Scientist: The target is divinyl protochlorophyllide a 8-vinyl-reductase from Roseiarcus fermentans, possibly just one domain of it: MSLAPSPSDSRATGRAHAATAVVGPNAAIQLIGVLRARTDPETLRRILAAAGVPEWEARPPDRMVDERPVAALHRATRAGLDAEPGKAILTEAGSRTGDYILANRIPAAARAVLKPLPSWLSSRLLARAIATHAWTFVGSGRFRCDRGDGLAFEIAMNPFCAGESSADPVCVWHAAVFRRLFDALVSRNTRVVETHCCARGDPCCRFALSGIGK

The starting design is a 91-residue minibinder: MKSFDEVLKELEKNEPEEFKEVKEIFFKLKKKSPKLAALLAAMFALGLYDIFEDDDEDFFDYDDDFDFDFDNYEFLKKQYKKVKKIFKKHL

Predicted complex (target, then binder):
């Protein structure tokens, strides 16, 4: 297990540090919190053990953390639960991550300006801010914003589903983070659907956002 | 990367003439349109130092209800570039 690089070295820009293999701790903290709240202790322990991080039951990461055990935790959650409970847990974890970002990473003044903006402008500003900070939730993955026929986010080489095979898209946590941020700052009607997924063999994970302009 | 507030604090302490210049930029922008001044502040508060650099995309649309016509777009772009140039030394 590699340790995270020094915080000062890893905080420049997500793209400038594309070679770093760390993610923000909220990808683990919030998921563990939801698992603790929604499953029995034996299920939580089994999932953490399957992910290779049993020590995270007592001491979740509290700073930038290697993407690999975090991705393993997300995969173990999907593998260790029935499909609908697993989706519900990952959705809630993503929503809690969005709440954390809103409370702690987006300055109050910026939130106050974004909310009354017309949605075409607030969505573009928020999408650019998400892209600037993407490394915190895509790690070594490559993030891109596409505004062709509507707003979409793409994550190529997404570590959170690396090595996973599924008939359906699996990146429920990322979708919930994006929905929560847009719901709060752009449009309460925001919907996010993962239309393509690396786990399904697609070239990227693609998240289509709708409900923004209205 | 240093936050907008951290850079302003550093400017006030170490580069008072550049700090004064930034204040004058926001003052002029606020007189022209308080909405555009707030937008400029939000862009930097979000850490957006790459606006107006992307040749491939139209980031802004004109919007009369938001005071966003061609003249205001060009004025905002000019002021953004001035602030970015000053801040670049401290990022």
């Amino acid at each position: 297990m590699s340790l995270a690089p020094s915080p000062s070295d890893s905080r420049a820009t997500g793209r400038a540090h594309a070679a770093t293999a760390v993610v923000g701790p909220n990808a683990a903290i919030q998921l563990i919190g939801v698992l603790r709240a929604r499953t029995d202790p034996e299920t939580l322990r089994r999932i953490l053990a399957a992910a290779g991080v049993p020590e995270w039951e007592a001491r979740p990461p509290d700073r930038m953390v290697d993407e690999r055990p975090v991705a393993a935790l997300h995969r173990a959650t999907r593998a260790g639960l029935d499909a609908e409970p697993g989706k519900a847990i990952l959705t809630e974890a993503g929503s809690r991550t969005g709440d954390y970002i809103l409370a702690n990473r987006i300055p109050a003044a910026a939130r106050a300006v974004l909310k009354p903006l017309p949605s075409w402008l607030s969505s573009r500003l928020l999408a650019r801010a998400i892209a600037t900070h993407a490394w915190t939730f895509v790690g070594s993955g490559r993030f891109r914003c596409d505004r062709g026929d509507g707003l979409a986010f793409e994550i190529a080489m997404n570590p959170f589903c690396a090595g996973e095979s599924s008939a359906d898209p699996v990146c429920v946590w990322h979708a919930a983070v994006f929905r929560r941020l847009f719901d709060a700052l752009v449009s309460r009607n925001t919907r996010v659907v993962e239309t393509h997924c690396c786990a399904r063999g697609d070239p990227c994970c693609r998240f289509a956002l709708s409900g923004i302009g209205k | 990367m240093k936050s907008f507030d951290e850079v302003l604090k550093e400017l006030e302490k170490n580069e008072p003439e550049e700090f004064k210049e930034v204040k004058e930029i926001f003052f002029k922008l606020k007189k022209k349109s308080p909405k555009l001044a707030a937008l400029l502040a939000a862009m930097f508060a979000l850490g957006l130092y790459d606006i107006f650099e992307d040749d491939d995309e139209d980031f802004f649309d004109y919007d009369d209800d938001f005071d966003f016509d061609f003249d205001n777009y060009e004025f905002l772009k000019k002021q953004y570039k001035k602030v970015k140039k000053i801040f670049k030394k401290h990022l």

Where do they meet?

Colleague: At a largely helical patch of the target, with hydrophobic V113, L114, W120, L121 and L125 alongside positively charged R124 and R128. The binder faces it with helix 3 and the following loop. Every residue we discuss numbered above 100 is the target's, and the rest are the binder's. All structures and outcomes here are computed, not measured. Each step is compared with the incumbent, the best design so far.

Scientist: Is L39K+A45F predicted to bind worse than the starting design?

Colleague: Yes, far worse, with no reliable pose. In helix 3, L39 lies against the target's L121, while A45 only grazes P107 and A110. Lysine would put a charge on a hydrophobic surface and phenylalanine may be too bulky, but either could be responsible.

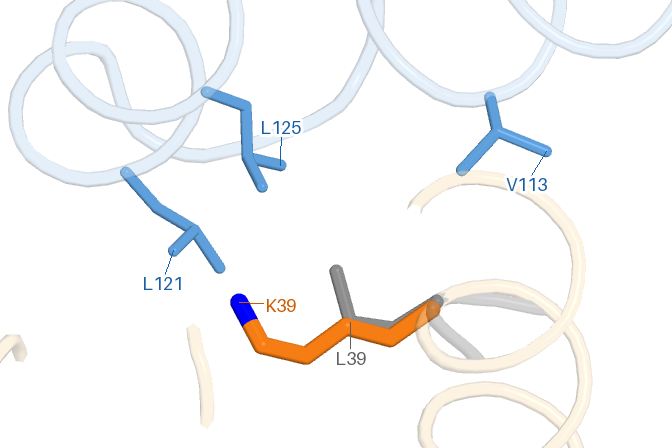
L39K laid onto the earlier design's pose near V113, L121 and L125, with the old side chain gray, the new one orange and target residues blue. Throughout, dashed lines are the polar contacts of just the one model drawn; the description keeps to bonds found in a majority of the models.

Scientist: How would you classify the predicted effect of F4Y+D67G: enhancing, neutral or detrimental?

Colleague: Enhancing, so this becomes the incumbent. Neither position 4 in helix 1 nor position 67 in the loop holds a steady target contact, before or after, so contacts don't explain the gain.

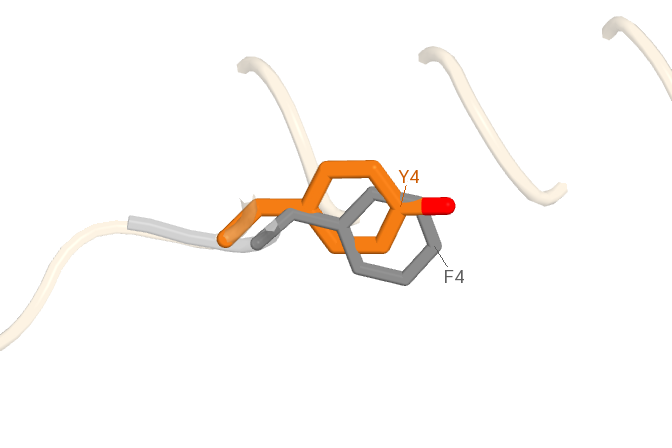
F4Y, with no target residue close enough to be drawn.

Scientist: Is D58N+D61E+K88L modelled as a tighter or a looser binder than that?

Colleague: Tighter, and all three mutations carry forward. In the loop, E61 keeps the aspartate's contact with W120 and its salt bridge to R124, and now also packs against R124, plausibly thanks to its extra methylene. N58 retains the backbone hydrogen bond to R124 but gives up a salt bridge with R147. Position 88, in helix 4, makes no steady contact either way. The credit can't be divided among them.

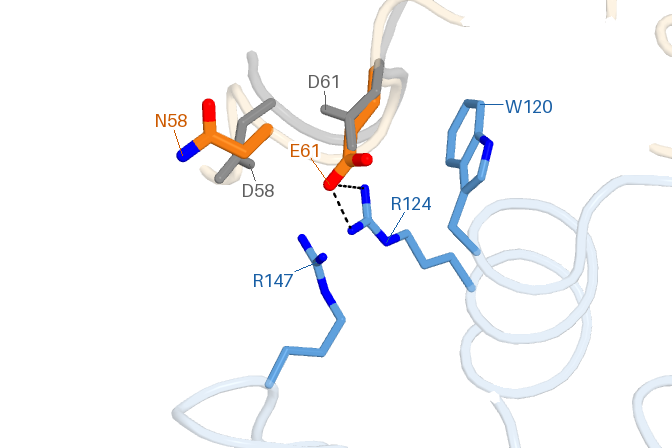
D61E and D58N with the target's W120, R124 and R147.

Scientist: Suppose I claim that L48F+F60Y binds better than the incumbent. Do the predictions agree?

Colleague: They disagree: it comes out far worse, without a trustworthy pose. In the incumbent's loop, L48 rests on R128 and A129, and F60 on W120 and L121. A ring at 48 may crowd its spot, or the added hydroxyl at 60 may suit those hydrophobic neighbors poorly.

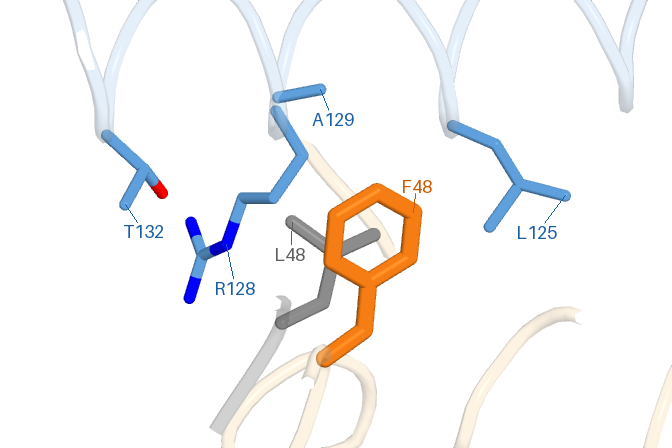
L48F with the target's L125, R128, A129 and T132.

Scientist: What happens to binding with L48A+N58D+F59W?

Colleague: It is predicted to fall sharply. A48 still touches R128 but no longer reaches A129, and D58 has no steady contact. F59 lay across R124, L125 and R128, with a backbone hydrogen bond to R124. Tryptophan loses that bond and sits against W120, L121 and R124 instead. New contacts appear elsewhere, including with L125 and T132, but packing is lost between A38 and V113, D50 and R128, and F60 and W120. The rearranged loop seems to fit less well.

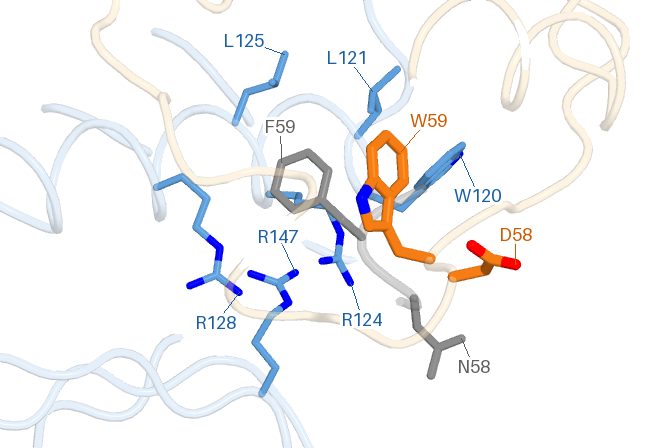
F59W and N58D with the target's W120, L121, R124, L125, R128 and R147.

Scientist: Is E61F+D63M expected to be worse than the incumbent?

Colleague: Yes, much worse, and no dependable pose emerges. Both loop acids lean on W120, with E61 also forming a salt bridge to R124 and D63 a hydrogen bond to W120. Phenylalanine and methionine can't reproduce those polar interactions, which suggests that greasy contact alone isn't enough here.

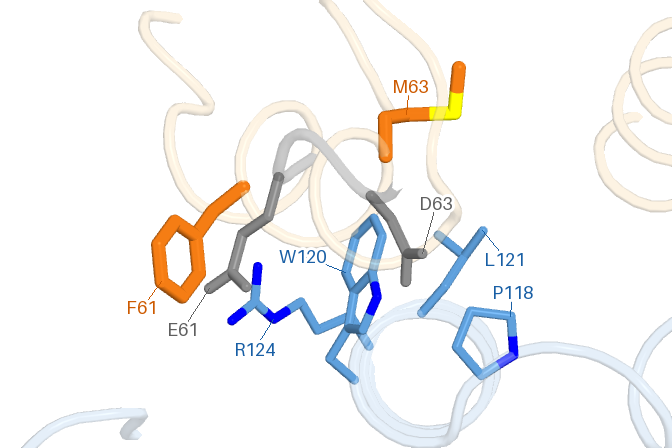
E61F and D63M laid onto the earlier design's pose near P118, W120, L121 and R124.

Scientist: Is A38E+D50L enhancing, neutral or detrimental in the model?

Colleague: Strongly detrimental, and its placement on the target is uncertain. A38 in helix 3 sits against V113, where glutamate would bring a charge to a nonpolar contact. D50 in the loop holds R128 through packing, a backbone hydrogen bond and a salt bridge, and leucine can't supply the bridge. Either mismatch could account for it.

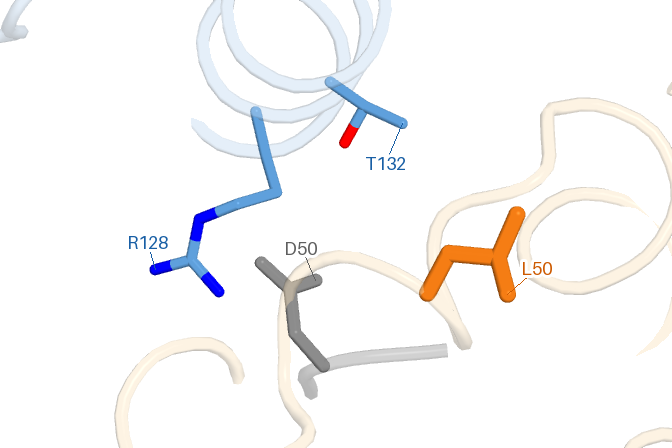
D50L laid onto the earlier design's pose near R128 and T132.

Scientist: Tighter or looser for A38L+F59S?

Colleague: Far looser, by prediction, and the pose shifts. L38 reaches beyond V113 to P116 and L117, and L39 and A45 gain contacts too. But little S59 keeps no steady hold where the phenyl ring spanned R124, L125 and R128. D50's packing on R128, N58's bond to R124 and F60's contact with W120 also go. Extra contact along the helix apparently doesn't make up for a loosened loop.

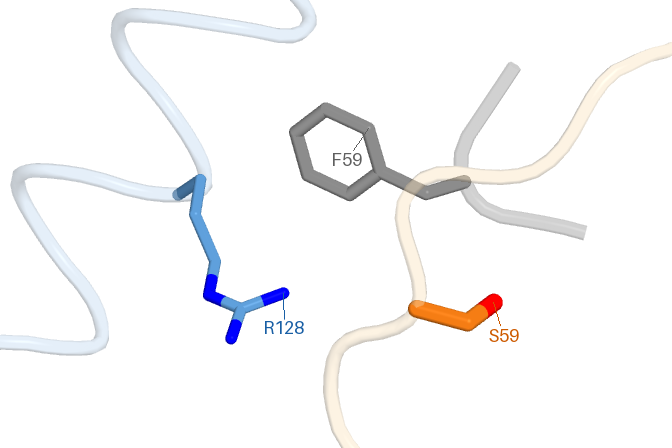
F59S near the target's R128, with the old binder laid onto the new pose.

Scientist: My next claim is that N58S+F59L is a better binder. Agree or disagree?

Colleague: Disagree; computed binding is much worse. S58 and L59 both preserve the backbone hydrogen bonds to R124, but leucine packs only on R124, leaving L125 and R128. D50 and I51 stop packing on R128 too. I infer that being hydrophobic isn't sufficient at 59, and that the ring's broad, flat shape matters, though the serine may contribute.

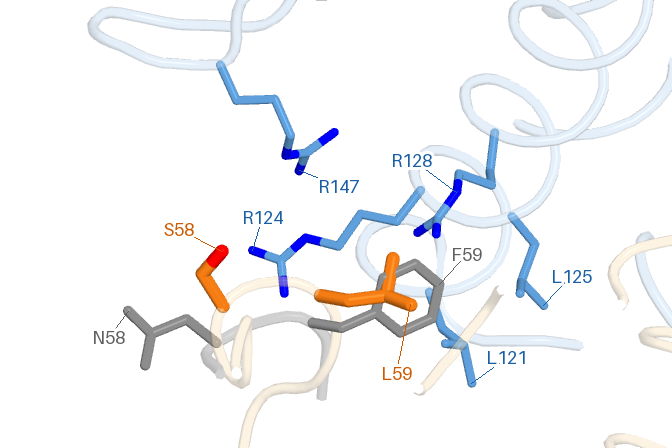
F59L and N58S with the target's L121, R124, L125, R128 and R147.

Scientist: What does D54Y+D56E do to binding?

Colleague: The model has it dropping steeply. Loop residue D54 had no steady contact, and the tyrosine now lies against R128. E56 loses the aspartate's faint contact with R128 and R147. L39 gains L125, but D50, I51 and F59 all stop packing on R128. The tyrosine may be competing for an arginine that was already well surrounded.

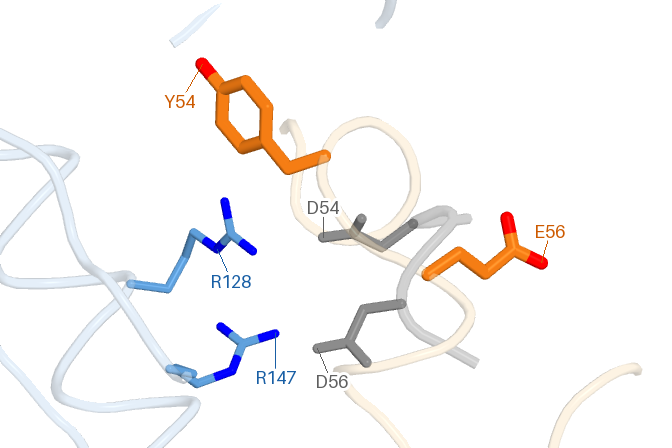
D56E and D54Y with the target's R128 and R147.

Scientist: Does E61L+F66E come out worse than the incumbent?

Colleague: Yes, far worse in predicted binding, with a shifted pose. L61 only brushes W120 and R124, and the salt bridge is gone. F66, further along the loop, covered L117, P118 and L121, but glutamate makes no steady contact, as one might expect for a charge facing a nonpolar patch. F59 picks up L121, while F60's packing and D63's hydrogen bond on W120 disappear.

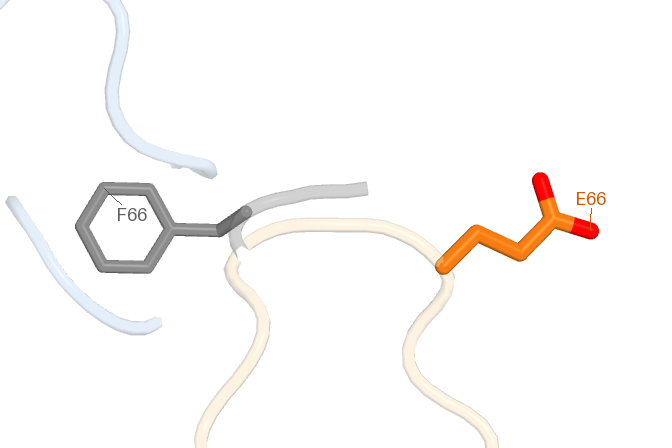
F66E, with the old binder laid onto the new pose and no target residue close enough to be drawn.

Scientist: Which class does D56M+F59T fall into: enhancing, neutral or detrimental?

Colleague: Detrimental to predicted affinity, by a wide margin. M56 loses even the aspartate's light touch on R128 and R147. T59, like the earlier leucine, keeps its backbone bond and packing with R124 but misses L125 and R128. Packing of D50 on R128 and F60 on W120 is lost, as is N58's bond to R124. Again, a smaller residue at 59 seems to leave its neighbors unsupported.

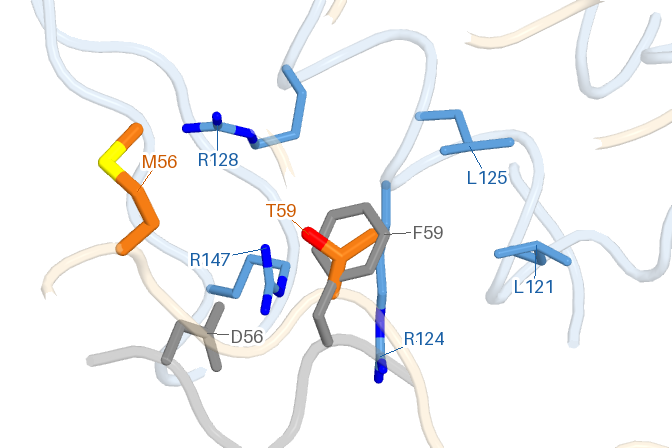
F59T and D56M with the target's L121, R124, L125, R128 and R147.

Scientist: Would F59W+E61D bind more tightly or more loosely?

Colleague: Much more loosely, according to the prediction. This time tryptophan covers R124, L125 and R128 and adds L121, yet the backbone bond to R124 is missing. The shorter D61 touches only W120. A38 leaves V113, I51 leaves R128, and D63 stops packing on W120. Aspartate at 61 did bridge to R124 in the starting design, so the larger ring may be disturbing the loop.

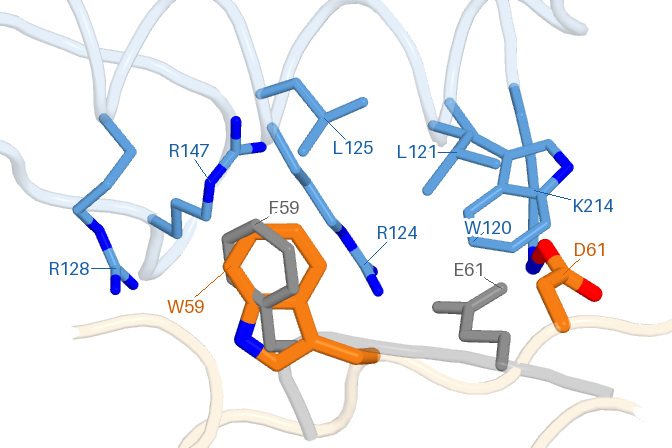
F59W and E61D with the target's W120, L121, R124, L125, R128, R147 and K214.

Scientist: Say I claim A42F+G47D+F59W improves binding. Do you agree?

Colleague: No, it is predicted to be far worse, and no pose can be trusted. A42 in helix 3 touches V113, and G47 in the loop just skims T132. Phenylalanine might overfill the space, aspartate might restrict a turn that glycine allows, and tryptophan again replaces the ring spanning R124, L125 and R128. These effects can't be separated.

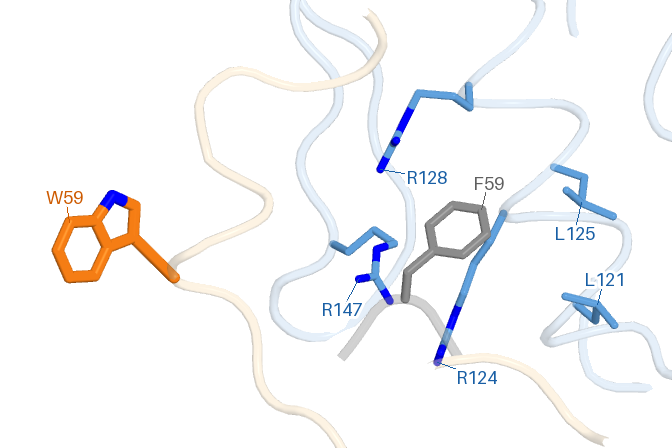
F59W laid onto the earlier design's pose near L121, R124, L125, R128 and R147.

Scientist: And what happens to binding with E15H+A42L?

Colleague: It is expected to rise, and both mutations are kept. Where alanine touched only V113, L42 packs on A110, V113 and L114, although M43 loses L125 and L46 loses A110. Loop position 15 has no steady contact before or after. Leucine filling out a hydrophobic patch is the likelier explanation, but it isn't tested alone.

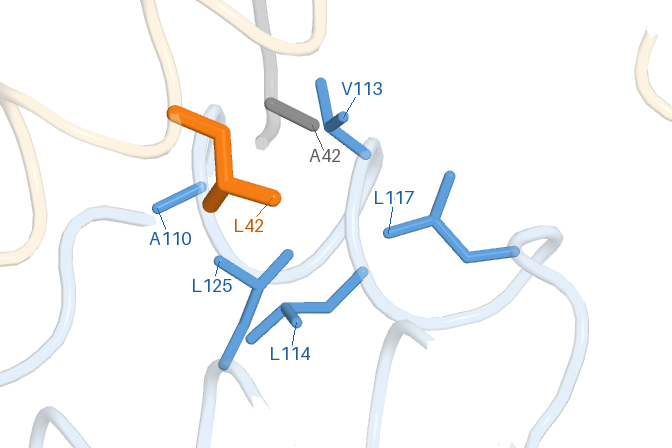
A42L with the target's A110, V113, L114, L117 and L125.

Scientist: Which design is best overall?

Colleague: That one, carrying F4Y+E15H+A42L+D58N+D61E+D67G+K88L. Its modelled interface is confident, and it is predicted to bind far better than the start. Its sequence is: MKSYDEVLKELEKNHPEEFKEVKEIFFKLKKKSPKLAALLALMFALGLYDIFEDDDENFFEYDDDFGFDFDNYEFLKKQYKKVKKIFLKHL

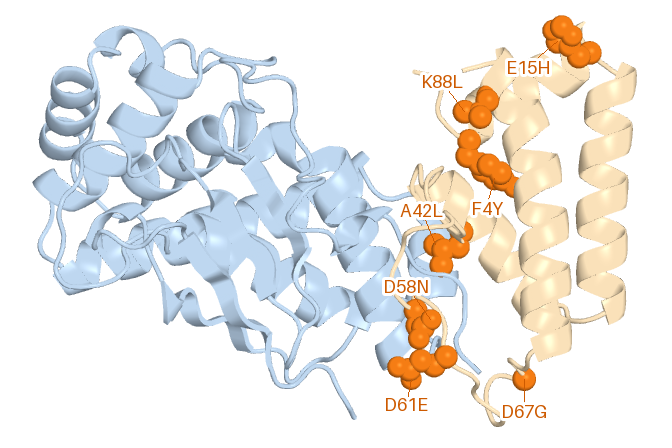
The final complex, with the target pale blue, the binder pale orange and side chains that differ from the start as orange spheres.

Scientist: So what does this target want from a binder?

Colleague: The predictions favor nonpolar side chains on helix 3: A38 against V113, L39 against L121, L42 across A110, V113 and L114, and L46 against A129. In the loop, they favor L48 and I51 beside R128, and phenylalanines at 59, 60 and 66, covering the surface from L117 to R128. Acids complete the fit, with D50 and, in the final model, D56 pairing with R128, E61 pairing with R124, and D63 hydrogen-bonding to W120.

They disfavor charges at 38, 39 or 66, hydrophobic replacements for those acids, and extra bulk around R128. Every variant replacing F59, whether with something smaller or larger, fares much worse. Since mutations always come in groups here, these preferences are inferences rather than isolated effects.